The target was a Mov34/MPN/PAD-1 family protein from Pseudoalteromonas.

Target sequence: MMNNEEIVFRDKSGQLVVIEPIVVGKLLSYRQMNPLAAEAGGVLIGERRGGHIVICDISEPGPGDHQTRYCVNRKGPHHQQKVMTAFKSSNGHLQYIGEWHTHPEDIPSPSSIDVNSWRGSIHTPHSMVVMIIGRRNIWIGTIFRKVITVFKAIN

Starting minibinder sequence: MDYEELDEEEAEKLIDLIERLSEIFEKKGWKSAFADINGKYALLFYNEENGLKKFEIRPSDSEEFIERIKKL

All structures and binding changes described here were predicted by a model, and none was measured.

## Design 1: I15M/L52I

In the starting binder, I15 on helix 1 rested against target H123, T124 and P125, and L52 on strand 3 against target M84 and F87. I15M/L52I was expected to reduce affinity and was dropped. M15 reached target R145 but left P125, while I52 kept the same partners. The backbone hydrogen bond from binder S32 to target Q95 also disappeared. Either substitution could have been responsible.

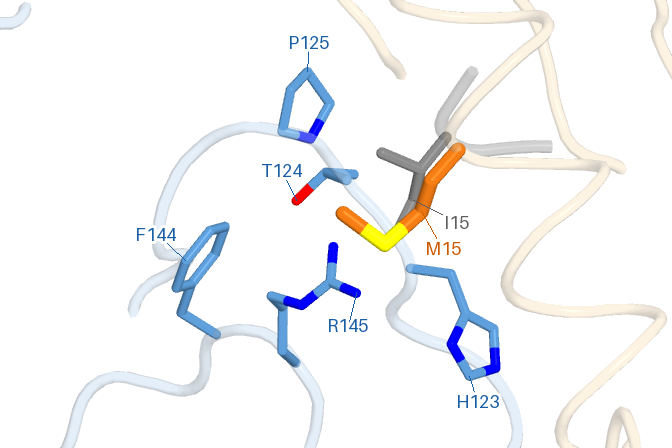
I15M beside target H123, T124, P125 and R145, with the old side chain gray, the new one orange and target residues blue. The close-ups each come from a single predicted structure, whose polar contacts are dashed; the text counts only contacts that most of the models share.

## Design 2: I15T

I15T put a smaller, polar residue where isoleucine had met the target's H123–P125 loop. By the model, this design was less likely to bind than the start, which remained the best design so far. T15 only grazed target H123, and binder S32 again lost its bond to target Q95. Threonine was probably too short to cover the loop.

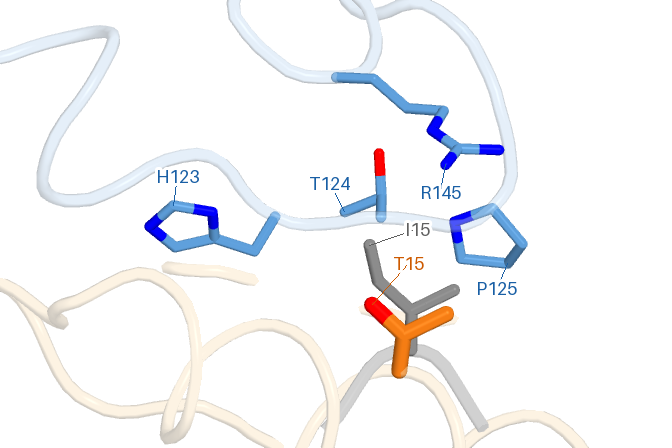
I15T with target H123, T124, P125 and R145.

## Design 3: A35L

A35L enlarged a strand 1 residue that had made only faint contact with target V83 and Y96. The substitution was expected to enhance affinity and was carried forward. L35 lay against Q80 and V83 on a target helix, while binder F34 gained contact with target Y96, and binder I37 with target V43. Leucine probably filled space that alanine had left open.

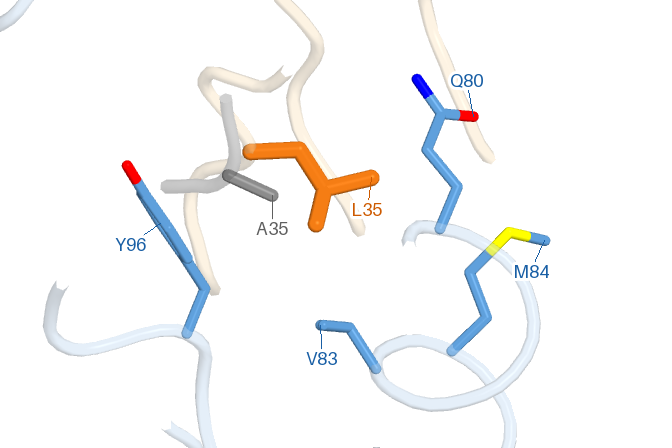
A35L among target Q80, V83, M84 and Y96.

## Design 4: L35W/I37H

Binder L35 touched target Q80 and V83, and binder I37 touched target V43, H79 and Q80. L35W/I37H left predicted affinity about level with the best design so far and was not kept. W35 spread onto target V43, H79 and Y96 as well, and H37 met target V43 and R74 and hydrogen-bonded to E99. Binder N38, however, lost target R74 and K75, so gains and losses may have cancelled.

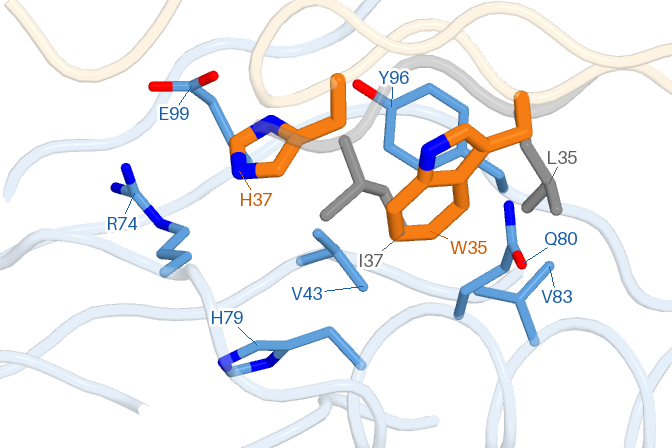
L35W/I37H with target V43, R74, H79, Q80, V83, Y96 and E99.

## Design 5: E8L/A33R

Binder E8 brushed target K146, while A33 on strand 1 sat against target F87 and Q95. With E8L/A33R, binding became far less likely by the model, and design 3 stayed in place. The binder could not be positioned reliably, leaving no contacts to interpret. Arginine may have been too bulky for alanine's site, although neither substitution was tested alone.

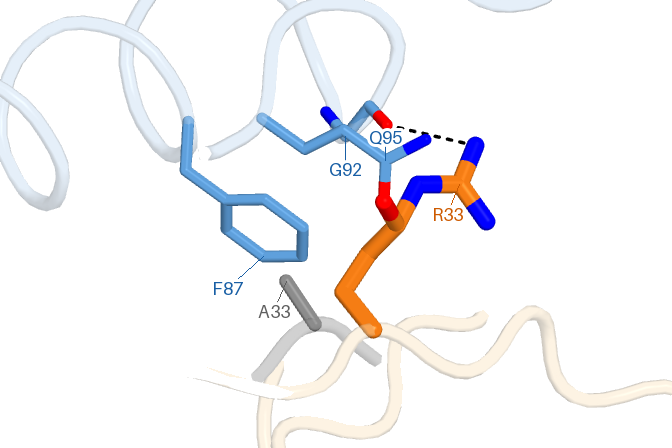
A33R near target F87, G92 and Q95.

## Design 6: A11V/N38E

Binder A11 on helix 1 touched target H123, and N38 in a binder loop touched target R74 and K75. The model found A11V/N38E more likely to bind, making it the best design so far. V11 stayed on H123. E38 formed a salt bridge with target R74 and a hydrogen bond to its backbone, and binder D36 gained a bond to the backbone of target H123. Charge pairing plausibly helped, though valine may have contributed too.

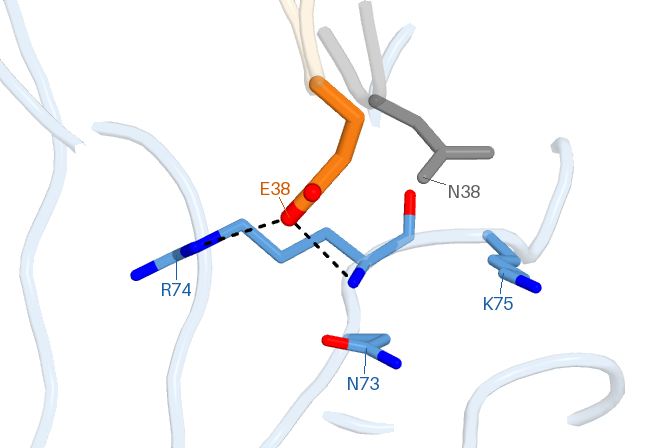
N38E beside target N73, R74 and K75.

## Design 7: K31R/E38Y

K31R/E38Y replaced the lysine lying against target F87, N91 and G92 and the glutamate paired with target R74. Expected affinity hardly moved, so design 6 was retained. R31 hydrogen-bonded to the backbone of target N91, and Y38 lay along target N73, R74 and K75. These contacts may have made up for the missing salt bridge.

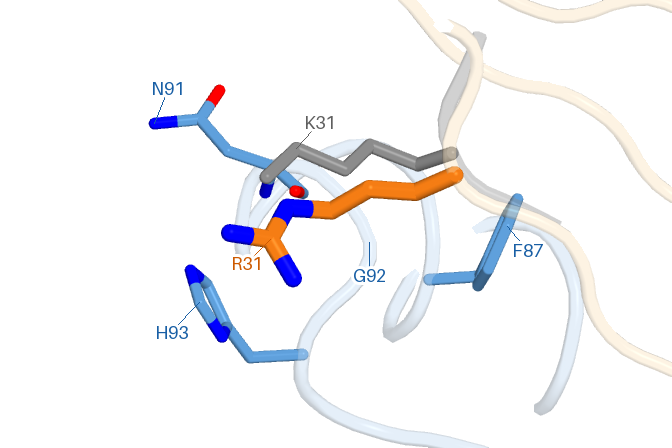
K31R with target F87, N91, G92 and H93.

## Design 8: E38D

E38D shortened the side chain that engaged target R74 while preserving its charge. This was expected to reduce affinity, and glutamate stayed. D38 formed its salt bridge with target K75 and gave up R74 entirely. Negative charge alone seemed insufficient, probably because the residue also needed to reach R74.

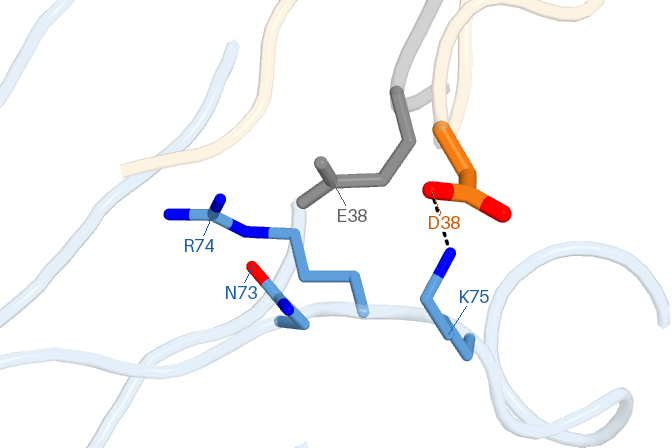
E38D next to target N73, R74 and K75.

## Design 9: E5N/L6F

Near the binder's N-terminus, E5 contacted target G120 and L6 contacted target H123. E5N/L6F was less likely to bind than design 6, by the model, and was set aside. N5 had no stable partner, and F6 only skimmed H123. The loop appeared to have loosened its hold, through either substitution or both.

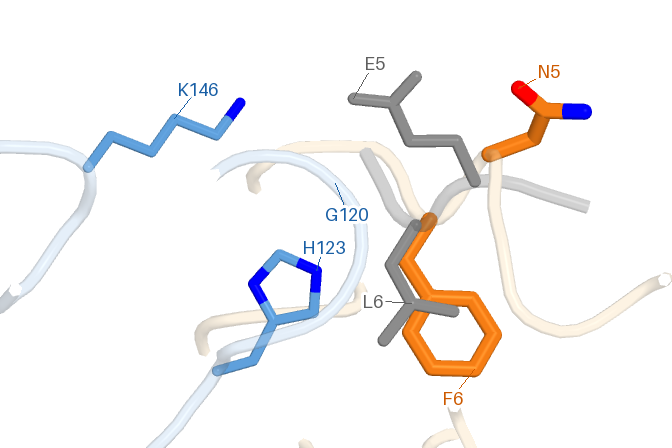
E5N/L6F with target G120, H123 and K146.

## Design 10: V11F/E38Q

Binder V11 rested on target H123, and binder E38 was paired with target R74. V11F/E38Q was expected to reduce affinity sharply and was discarded. F11 touched target H123 and R145, while Q38 stayed against R74 without the salt bridge or hydrogen bond. Lost charge and added bulk were both plausible causes, although design 7 had tolerated an uncharged residue at binder position 38.

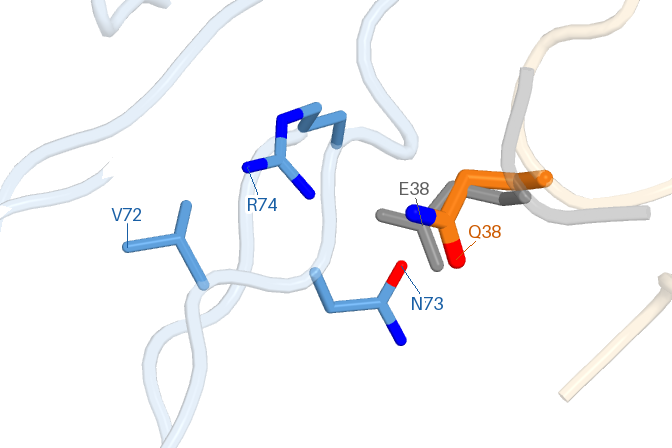
E38Q beside target V72, N73 and R74.

## Design 11: S32A/D36N

On binder strand 1, S32 and D36 made backbone hydrogen bonds to target Q95 and Y96, respectively, and D36 also bonded to the backbone of target H123. S32A/D36N was expected to enhance affinity and became the best design so far. The strand's backbone bonds persisted. N36 added a hydrogen bond to Y96 and bonded to the backbone of target S121 in place of H123, while binder F34 picked up target Y96 and P125. An amide can donate hydrogen bonds that a carboxylate cannot, which may have suited this site, but its effect was not separated from that of S32A.

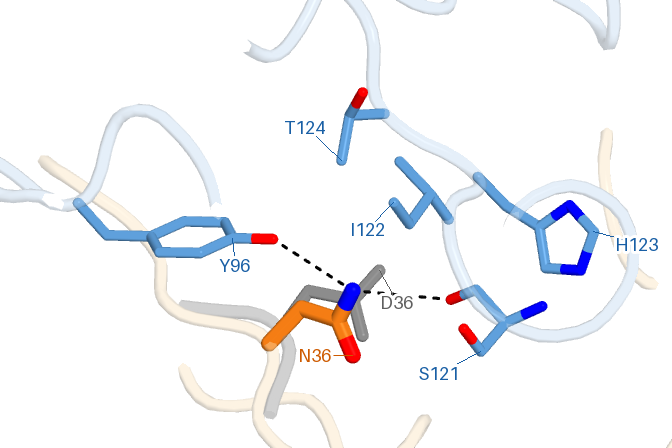
D36N among target Y96, S121, I122, H123 and T124.

## Design 12: K31R

K31R, now alone, replaced the lysine resting on target F87, N91 and G92. The model rated it about as likely to bind as design 11, and lysine was kept. R31 again bonded to the backbone of target N91, while binder E12 lost its salt bridge with target R145. Either long, basic side chain seemed adequate.

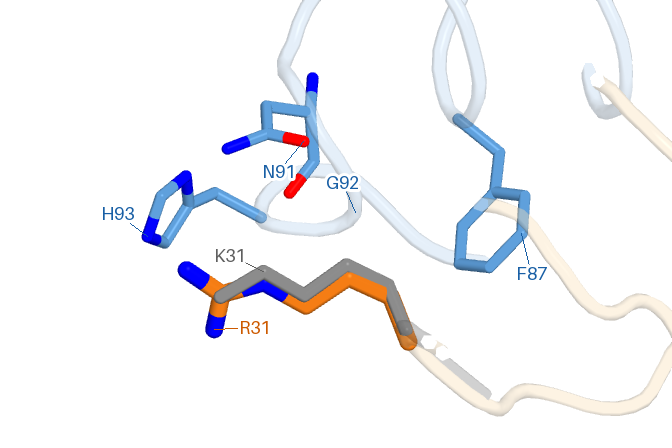
K31R near target F87, N91, G92 and H93.

## Design 13: Y46S/L52I

Binder Y46 on strand 2 covered target F87, K88 and N91, and binder L52 met target M84 and F87. Y46S/L52I made binding less likely, by the model, and was not adopted. S46 retained only F87, and I52 traded F87 for K88. Thinner packing around this hydrophobic part of the target helix was the likely cost.

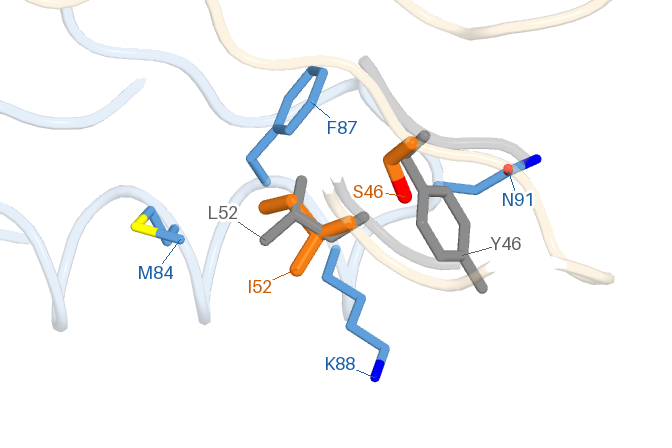
Y46S/L52I with target M84, F87, K88 and N91.

## Design 14: V11L

V11L lengthened the binder side chain touching target H123. Affinity was expected to fall, so valine stayed. L11 still met H123, but binder L6 lost that contact, and binder Y3 came away from target G120 and S121. The larger residue may have displaced the binder's N-terminal loop.

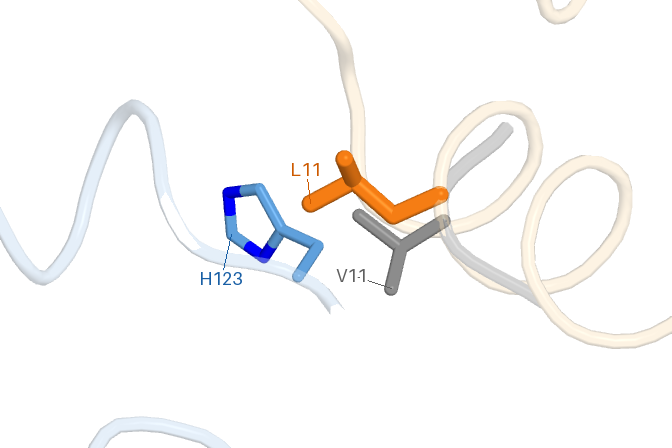
V11L beside target H123.

## Design 15: E19L/F34Y

Binder E19 touched target P125, and binder F34 nestled among target Y96, T124, P125, H126 and M128. E19L/F34Y brought no clear change in predicted affinity and was not kept. Both new residues held the same partners. Y34 added a hydrogen bond to target H126, perhaps offset by the loss of the backbone bond from binder A32 to target Q95.

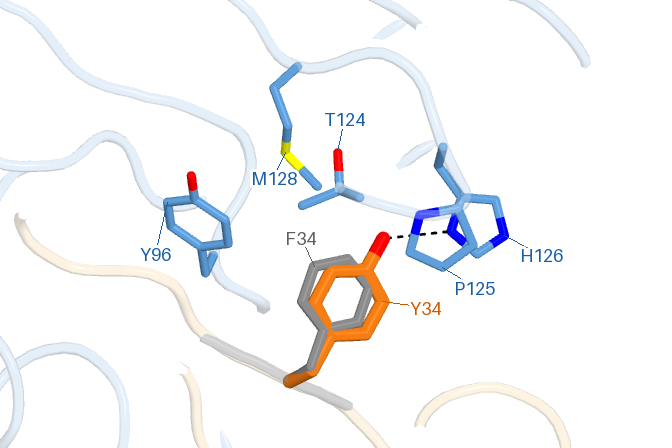
F34Y among target Y96, T124, P125, H126 and M128.

## Design 16: E5N/F34Y

E5N/F34Y changed binder E5, which by now had no consistent target contact, and the same ring beside target Y96 and H126. By the model, binding was about as likely as for design 11, which was retained. N5 found no partner, while Y34 hydrogen-bonded to target H126, including its backbone. The ring's packing seemed to matter more than the added hydroxyl.

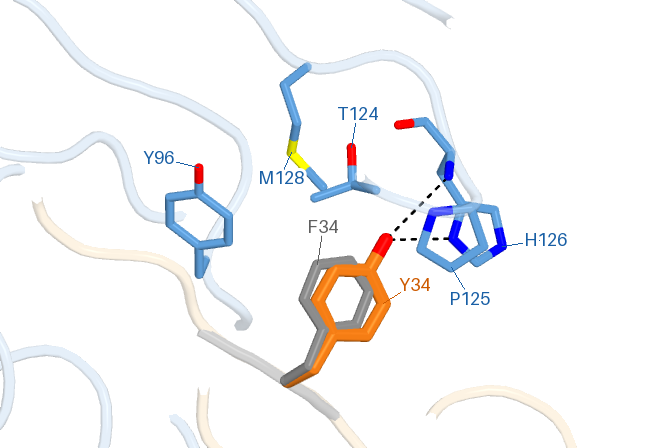
F34Y with target Y96, T124, P125, H126 and M128.

## Design 17: V11L/G39A

Binder V11 lay on target H123, and G39 in a binder loop lightly touched target S121. A large reduction in affinity was expected for V11L/G39A, and it was dropped. L11 kept H123 and A39 pressed against S121, but binder I15 lost target H123, and binder F34 lost target Y96 and H126. V11L alone had cost less, suggesting that G39A added harm, perhaps by crowding the interface or straining the loop.

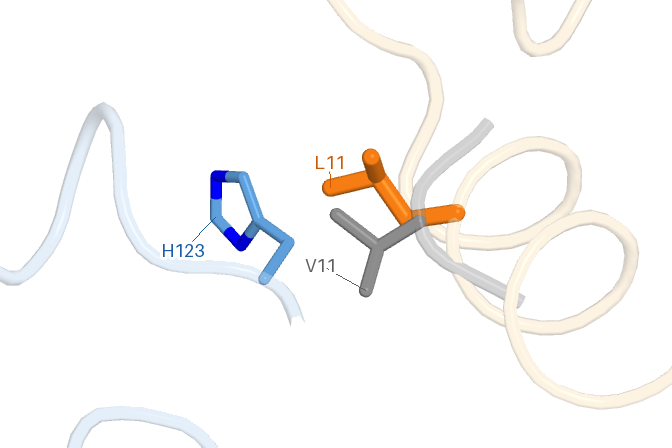
V11L next to target H123.

## Design 18: Y46K

Y46K replaced the binder ring spanning target F87, K88 and N91. The model judged this design far less likely to bind than the best design so far, and tyrosine stayed. K46 touched only K88, and binder helix 1 lost contacts with target P125 and R145. Removing aromatic packing on F87 while placing a positive charge beside K88 probably unsettled the wider interface.

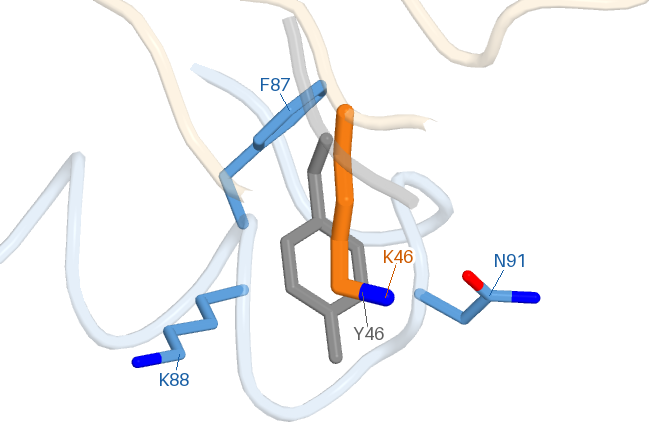
Y46K with target F87, K88 and N91.

## Final design and what the predictions favor

Design 11 was the best overall, carrying A11V/S32A/A35L/D36N/N38E. By the model, it was far more likely to bind than the start, and its interface was predicted with confidence.

Final binder sequence: MDYEELDEEEVEKLIDLIERLSEIFEKKGWKAAFLNIEGKYALLFYNEENGLKKFEIRPSDSEEFIERIKKL

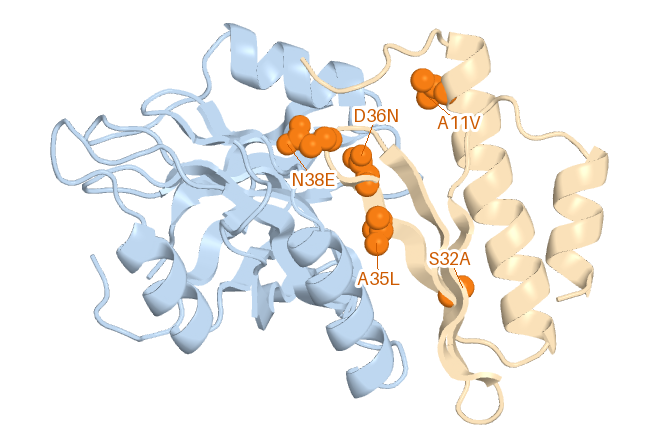
The final complex, with the target pale blue, the binder pale orange and side chains that differ from the start as orange spheres.

The predictions favor a binder strand hydrogen-bonded through its backbone to target Q95 and Y96. Along it, they favor an aromatic residue at 34, leucine at 35 against target V83 and, on evidence from paired substitutions, alanines at 32 and 33 and asparagine at 36. In the following loop, binder position 38 is best long enough to reach target R74, as glutamate is, and 39 is best left as glycine.

Hydrophobic packing flanks this strand. Binder L6, a compact V11 and I15 cover the target's H123–P125 loop, while binder L44, an aromatic Y46 and L52 cover target M84 and F87. The predictions argue against residues larger than valine at binder position 11, threonine at 15, aspartate at 38, loss of the ring at 46 and probably arginine at 33. Extra hydrogen bonds from binder positions 31 and 34 offer no clear predicted gain.